# A nanobody against a helical face of a bacterial acetyltransferase

A protein surface that mixes polar and nonpolar groups poses a double problem: a binder must cover exposed hydrocarbon while finding partners for the charges and amides beside it. The site in this case, on a bacterial acetyltransferase of the GNAT family, combined helices and adjoining loops that presented tyrosine, isoleucine, asparagine and lysine side chains. The binder was a nanobody of 114 residues.

Target sequence: MNIKLSTRRNLTLNNILPLYRANEWSAADKPDVLLSALTNSHSLITAWDGDNLVGLGNAISDGHLGVYYPHLLVHPSYQGRGIGYMIMNKMQEIYGGFHMQMLTADGKAIAFYKKIGFERAGQTEPMWIYSGGEH

Starting nanobody sequence: DVQLQESGGGLVQAGGSLRLSCAASGSVSSFYLMGWWRQAPGKEREFVARIMSDGSTALADSVKGRFTISIDSAENTLALQMNRLKPEDTAVYYCFATSEDEYWGQGTQVTVSS

Here is the predicted structure of the unmutated complex.
Amino acid sequence: MNIKLSTRRNLTLNNILPLYRANEWSAADKPDVLLSALTNSHSLITAWDGDNLVGLGNAISDGHLGVYYPHLLVHPSYQGRGIGYMIMNKMQEIYGGFHMQMLTADGKAIAFYKKIGFERAGQTEPMWIYSGGEH
Amino acid sequence: DVQLQESGGGLVQAGGSLRLSCAASGSVSSFYLMGWWRQAPGKEREFVARIMSDGSTALADSVKGRFTISIDSAENTLALQMNRLKPEDTAVYYCFATSEDEYWGQGTQVTVSS
Repeated sequence: MNIKLSTRRNLTLNNILPLYRANEWSAADKPDVLLSALTNSHSLITAWDGDNLVGLGNAISDGHLGVYYPHLLVHPSYQGRGIGYMIMNKMQEIYGGFHMQMLTADGKAIAFYKKIGFERAGQTEPMWIYSGGEH
Repeated sequence: DVQLQESGGGLVQAGGSLRLSCAASGSVSSFYLMGWWRQAPGKEREFVARIMSDGSTALADSVKGRFTISIDSAENTLALQMNRLKPEDTAVYYCFATSEDEYWGQGTQVTVSS
């Protein structure tokens, strides 16, 4: 597998929209907002097969105590090949020592994150005001 | 195809120690992540510990402070040092590794008597 990771922020809409649309994520419905959100992240890790963006993950953080992982996605044709683990490996280099790493997950993503060591937050309940579409 | 083989299980009294090893047919440096899961009778398989390729580790809350995970690159093995064992640690322990595919060992029985 010739997948290469990058931390560069020089993404274009032509890079990201095929990835988001193939995964049917509603964030693709607001392309300029999506691009701004990704490029302004505390960390942005992208996965490439040649010139094709096949995966990405981003992180929001104060840089010291906590991190939240809003997006981790891999093109459906590239899923099941460990790309998510490659991306989260890079994230652990940065955030593995932080007091708190948080995310939300559904479906088979729950099992993936459990293999990395994420678990339910005990008796703590996440709280949100949610205005997005369905995933 | 990668083969994972666990060893080091057995019977031990509560408070005792065991060291599990997992030998891989490929280089341990080729995996993104290696780890240990366990399954007690009648329970779902549960996460115990993992080590990433950068050396970072995570352990389940139930074993923090008692278990240590490590890679021995010279022996090409993953290890789990289990100290202060409790009867609730009784389970079949499975080695797990990921690269392009996910690989599981066949498991080794750990039994902790009270």

All structures and binding effects here were model predictions, and experiments might show otherwise. Residues are numbered sequentially along each chain, without an antibody numbering scheme. Each design carried replacements in the nanobody and was compared with the parent sequence, the best design up to that point.

## T98I and E102F

Both replacements lay in CDR3. T98 had rested against target Y85, while E102 had hydrogen-bonded to that tyrosine and formed a salt bridge with target K115.

By the model's reckoning, the variant was a far weaker binder than the parent sequence, and it could not be placed reliably on the target. Two hydrophobic side chains probably left the tyrosine hydroxyl and the lysine charge short of partners, though the effects could not be separated.

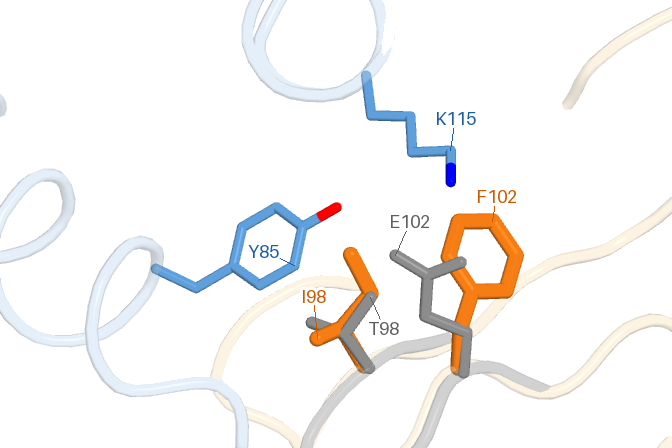
T98I and E102F are laid onto the parent's pose near target Y85 and K115, with old side chains gray, new ones orange and target residues blue. Dashes in these pictures mark polar contacts in a single prediction; some don't hold up in repeat predictions, and the text doesn't count them.

## M52L and D54G

In CDR2, M52 had touched target N89, Q92 and I116, and D54 had sat against the like charge of target E93.

The pair seemed to help predicted binding, and this design became the parent sequence. L52 kept the contacts with target N89 and Q92, while G54 made no lasting contact. Relief of repulsion between carboxylates was a plausible reason, although the leucine may also have contributed.

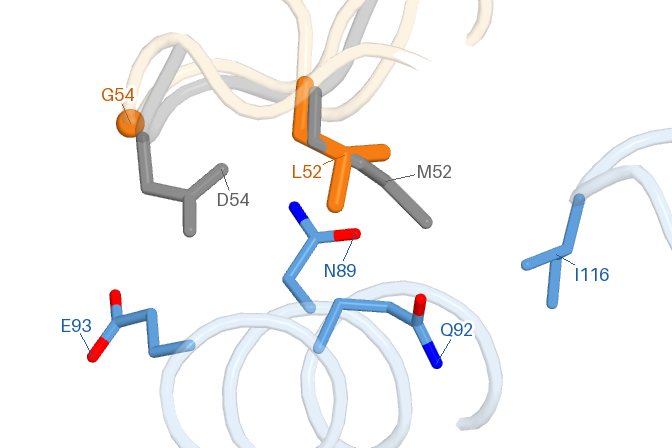
M52L and D54G are shown with target N89, Q92, E93 and I116.

## Y32K and S99H

Y32, in CDR1, had lain against target G82, Y85 and M86, with a backbone hydrogen bond to target N89. S99, in CDR3, had only grazed target R81 and G82.

For this binder, the replacements greatly hindered modelled binding, and no dependable complex emerged. Lysine removed a broad ring and brought positive charge toward the target's R81, either of which might have been costly, as might the bulkier histidine.

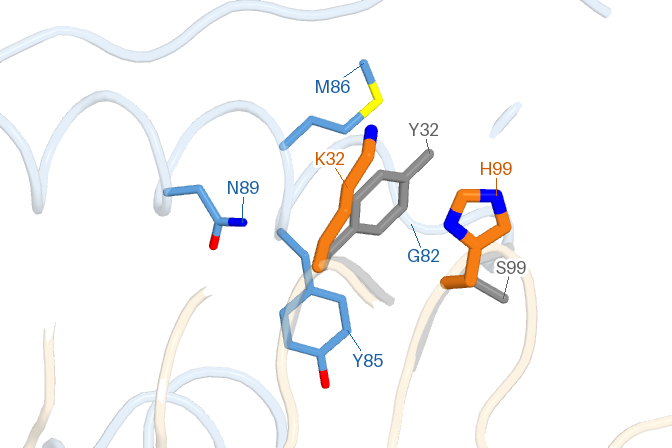
Y32K and S99H are laid onto the parent's pose beside target G82, Y85, M86 and N89.

## T98E and D101S

Two changes were made to CDR3, where T98 had touched target Y85 and D101 had had no steady partner. The predicted outcome was an improvement, and both were carried forward.

E98 stayed against target Y85, hydrogen-bonded to it and formed a salt bridge with target K115, whereas S101 still made no steady contact. One carboxylate serving two partners was the likeliest explanation, though it was not tested alone. The surroundings shifted too: binder Y32 exchanged target M86 and N89 for R81, binder L33 exchanged target I116 for K115, and binder L52 reached target Y85.

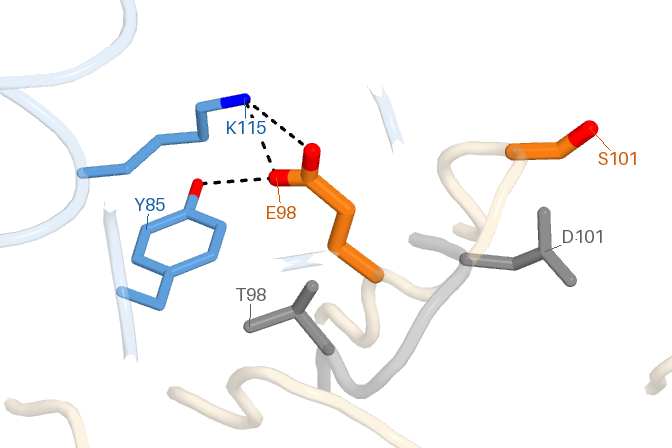
T98E and D101S are shown with target Y85 and K115.

## G54D and E98D

G54 had brushed target N89, and E98 had linked target Y85 and K115.

The model rated this variant far weaker than the parent sequence and found no convincing placement for it. Aspartate, one methylene shorter than glutamate, may have been unable to reach both partners. The acid restored at position 54 could also have been responsible.

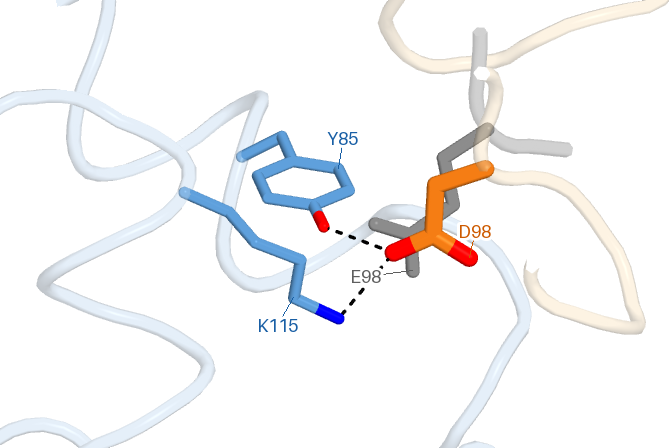
E98D is shown with target Y85 and K115.

## Y32H and E100D

Y32 had by now come to lie along target R81, G82 and Y85, hydrogen-bonding to the backbone of the arginine. E100, in CDR3, had just reached target G80.

These replacements seemed to hurt computed binding severely. Yet H32 reproduced the tyrosine's contacts, and D100 lost only a marginal one, so the contacts did not explain the result.

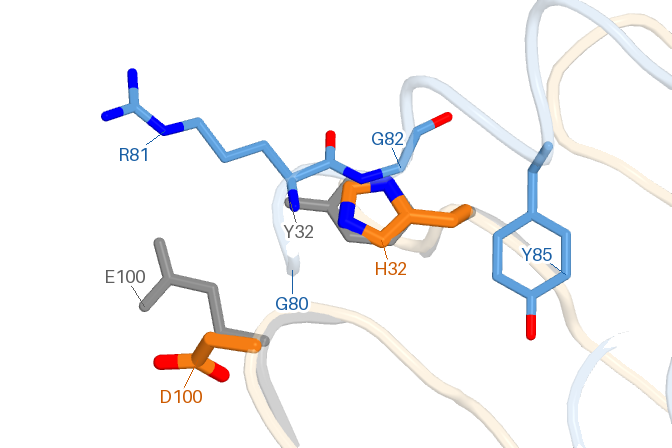
Y32H and E100D are shown with target G80, R81, G82 and Y85.

## L33I

L33, in CDR1, had nestled against target Y85 and K115.

For this binder, isoleucine helped predicted binding, and the design became the parent sequence. I33 touched the same two residues, and the nanobody's framework W37 gained contact with target K114. Because the two side chains are isomers, the benefit probably came from shape: branching nearer the backbone may have fitted better or steadied the loop.

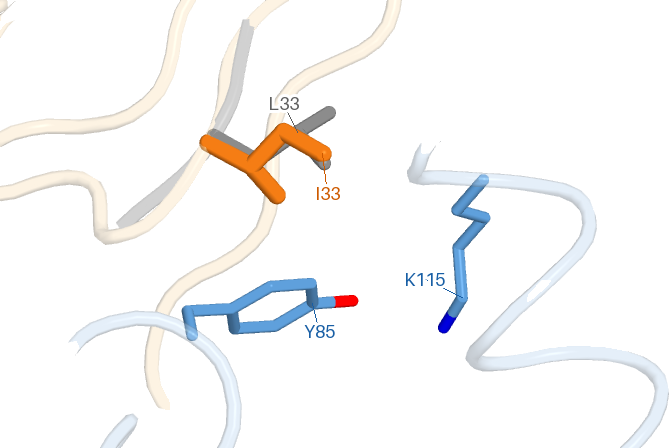
L33I is shown with target Y85 and K115.

## I33L and F96W

Leucine was restored in place of I33, which had touched target Y85 and K115, and tryptophan replaced F96, which had leaned on the same lysine from CDR3. The modelled outcome was a steep decline.

W96 still met target K115, but L33 retained only target Y85. Binder W37 lost target K114, and contacts around CDR2 rearranged. The larger ring may have crowded the lysine's surroundings, compounding the loss of isoleucine.

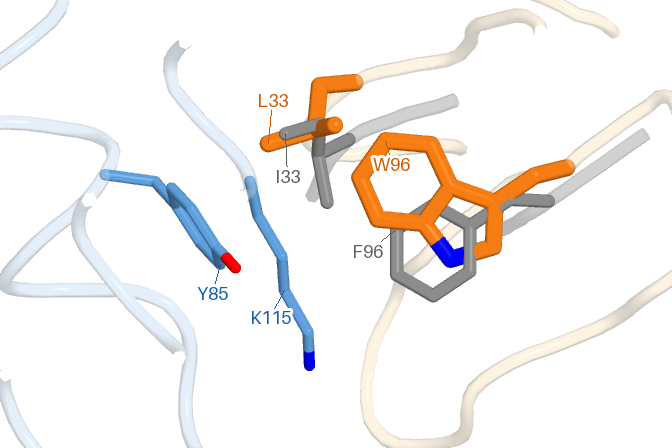
I33L and F96W are shown with target Y85 and K115.

## Y32M and G55N

Y32 had covered target R81, G82 and Y85, while G55, in CDR2, had made glancing contact with target N89.

By the model's reckoning, this was a weaker binder than the parent sequence. M32 lay against target Y85 and M86, giving up target G82 and the hydrogen bond to R81. N55 remained peripheral, but nearby S56 lost its backbone hydrogen bond to target N89. Poorer coverage of the target loop was a likely cause, without excluding an effect of N55.

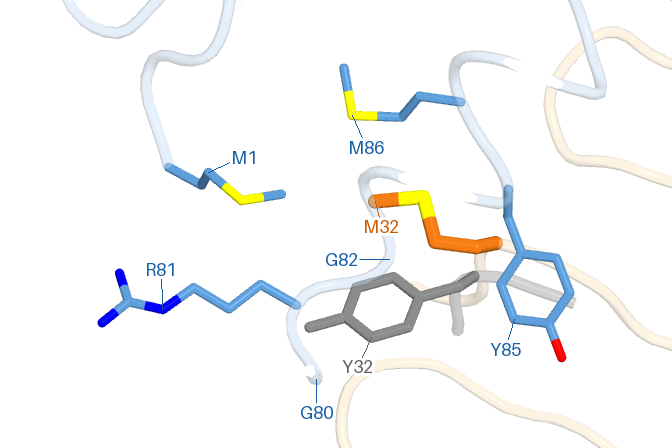
Y32M is shown with target residues including R81, G82, Y85 and M86.

## G54D and A58V

These CDR2 positions had been marginal, G54 skimming target N89 and A58 skimming target I116.

The pair seemed to hurt predicted binding greatly. D54 gained a hydrogen bond to target N89, and V58 lightly met target Q92 and I116, but binder W37 lost target K115. The contacts gave no clear cause. An acid at position 54 had again accompanied a setback, which cast suspicion on it without proving the point.

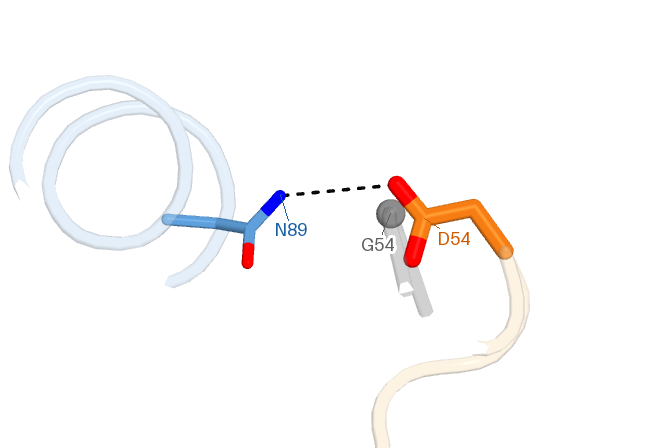
G54D is shown with target N89.

## Y32N

This design changed only Y32, the residue that had spanned target R81, G82 and Y85.

Asparagine hindered computed binding. It kept target G82 and Y85 but lost both the contact and the hydrogen bond with target R81, suggesting that it was too short to cover the same surface. Size may have mattered beyond the individual contacts, since the histidine design had kept them all and still fared poorly.

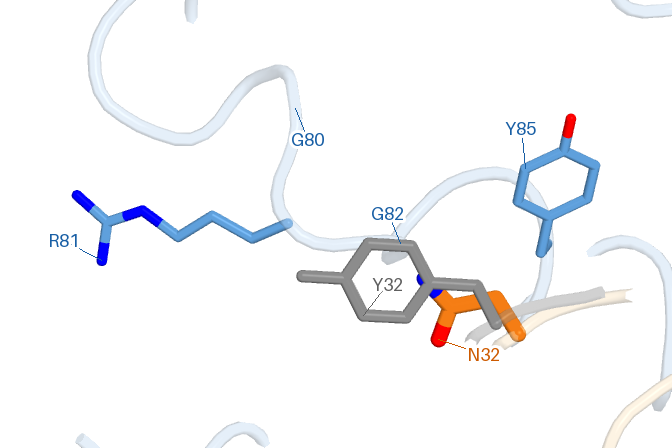
Y32N is shown with target G80, R81, G82 and Y85.

## I33L and F96Q

Changes were again made at I33, which had met target Y85 and K115, and at F96, which had flanked the lysine. The predicted outcome was a large decline.

L33 held both contacts, but Q96 scarcely reached target K115, and binder E98 lost its hydrogen bond to target Y85. Together with the tryptophan design, this suggested that a phenyl ring suited the lysine's hydrocarbon stem in both size and character. Both designs, however, also bore the less favorable leucine.

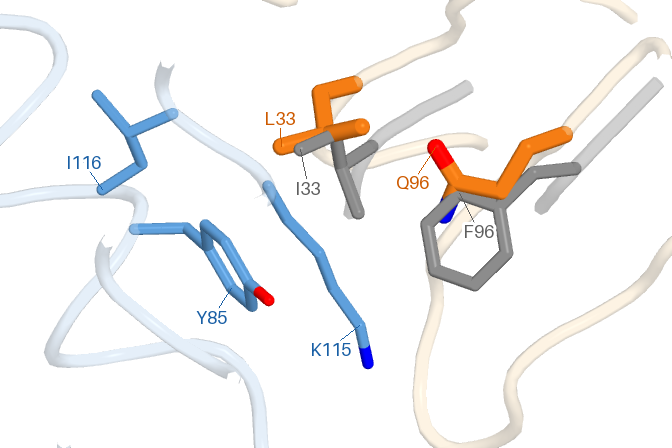
I33L and F96Q are shown with target Y85, K115 and I116.

## Y32S and L52T

Y32 had lain across target R81, G82 and Y85, and L52 against target Y85 and N89.

The model judged the variant far weaker than the parent sequence and could not settle on a bound arrangement. Shrinking two side chains that met the target's tyrosine probably removed too much buried surface.

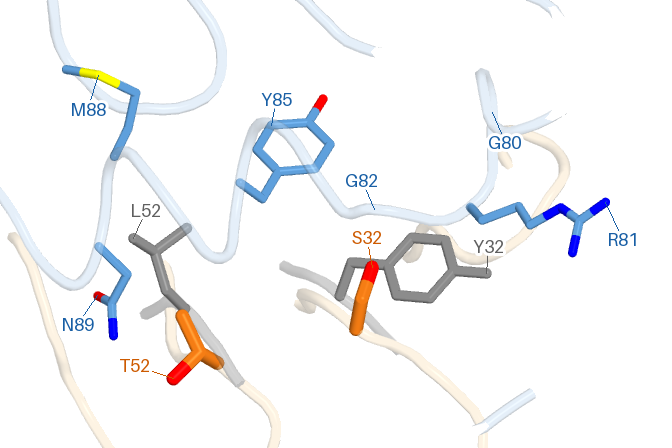
Y32S and L52T are shown with target residues including R81, G82, Y85 and N89.

## E102D

E102 had formed a salt bridge with target K115.

The replacement seemed not to matter for predicted binding, and the parent sequence was retained. D102 preserved the salt bridge, although binder W37 lost contact with that lysine. Charge apparently counted for more than length here, perhaps because the flexible lysine could meet either acid.

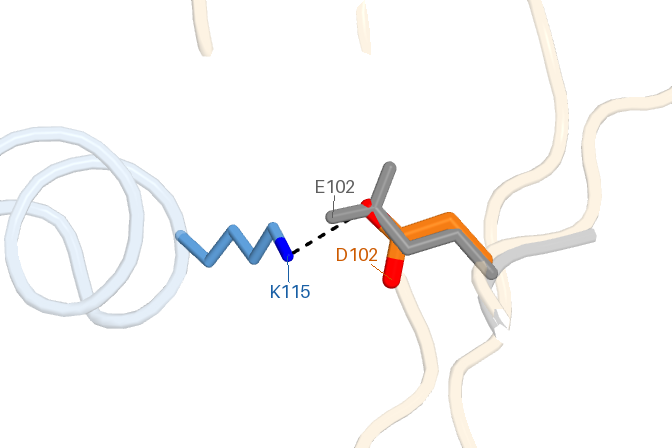
E102D is shown with target K115.

## L52N and E98K

L52 had touched target Y85 and N89, while E98 had hydrogen-bonded to the tyrosine and paired with target K115.

For this binder, the replacements sharply hindered modelled binding, leaving no trustworthy complex. Charge reversal at position 98 would have set lysine against lysine, a likely source of repulsion. The loss of leucine's nonpolar surface may have added to it.

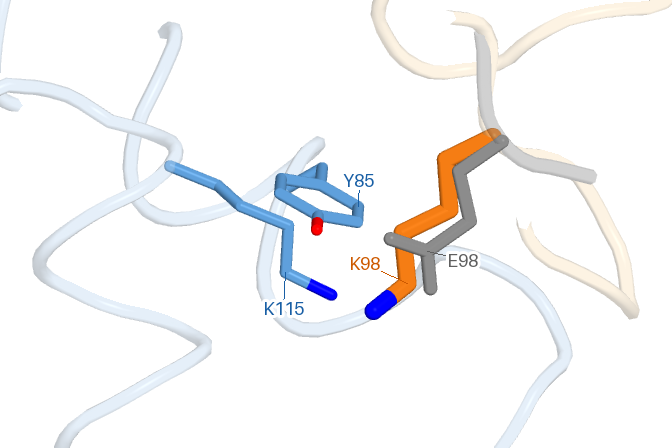
E98K is laid onto the parent's pose near target Y85 and K115.

## What the target asked of a binder

The best design carried L33I, M52L, D54G, T98E and D101S. It was predicted to bind far better than the starting nanobody, and its interface was modelled with confidence.

Final nanobody sequence: DVQLQESGGGLVQAGGSLRLSCAASGSVSSFYIMGWWRQAPGKEREFVARILSGGSTALADSVKGRFTISIDSAENTLALQMNRLKPEDTAVYYCFAESESEYWGQGTQVTVSS

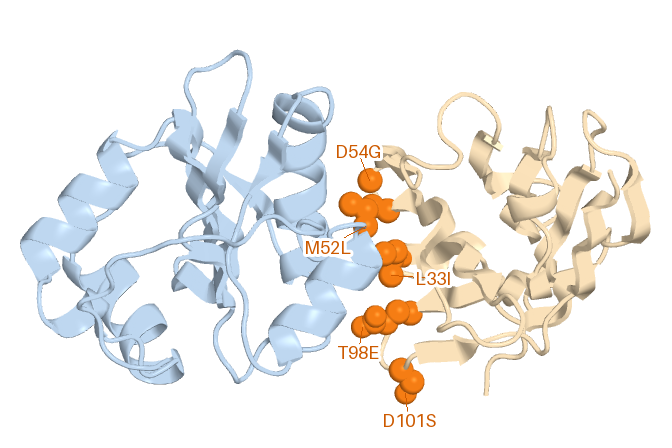
The final complex is shown with the target pale blue, the binder pale orange and side chains that differ from the start as orange spheres.

The predictions favored an interface centered on target Y85 and K115. On the binder, that meant glutamate at 98 to engage both, isoleucine at 33 against both, and phenylalanine at 96 and either acid at 102 beside the lysine. Tyrosine at 32 covered the adjoining target loop, while leucine at 52, with glycine at 54, suited the region around target N89. Binder W37, F47, R50 and S56 completed the interface along target K114 to G117 and N89, but were never varied.

The predictions disfavored every substitute tried for binder Y32 and F96, small polar residues at 52, an acid at 54, a shorter or positive side chain at 98, and hydrophobic residues at 98 and 102 together. Most of these cautions came from paired replacements, so they applied more firmly to the combinations than to any single residue.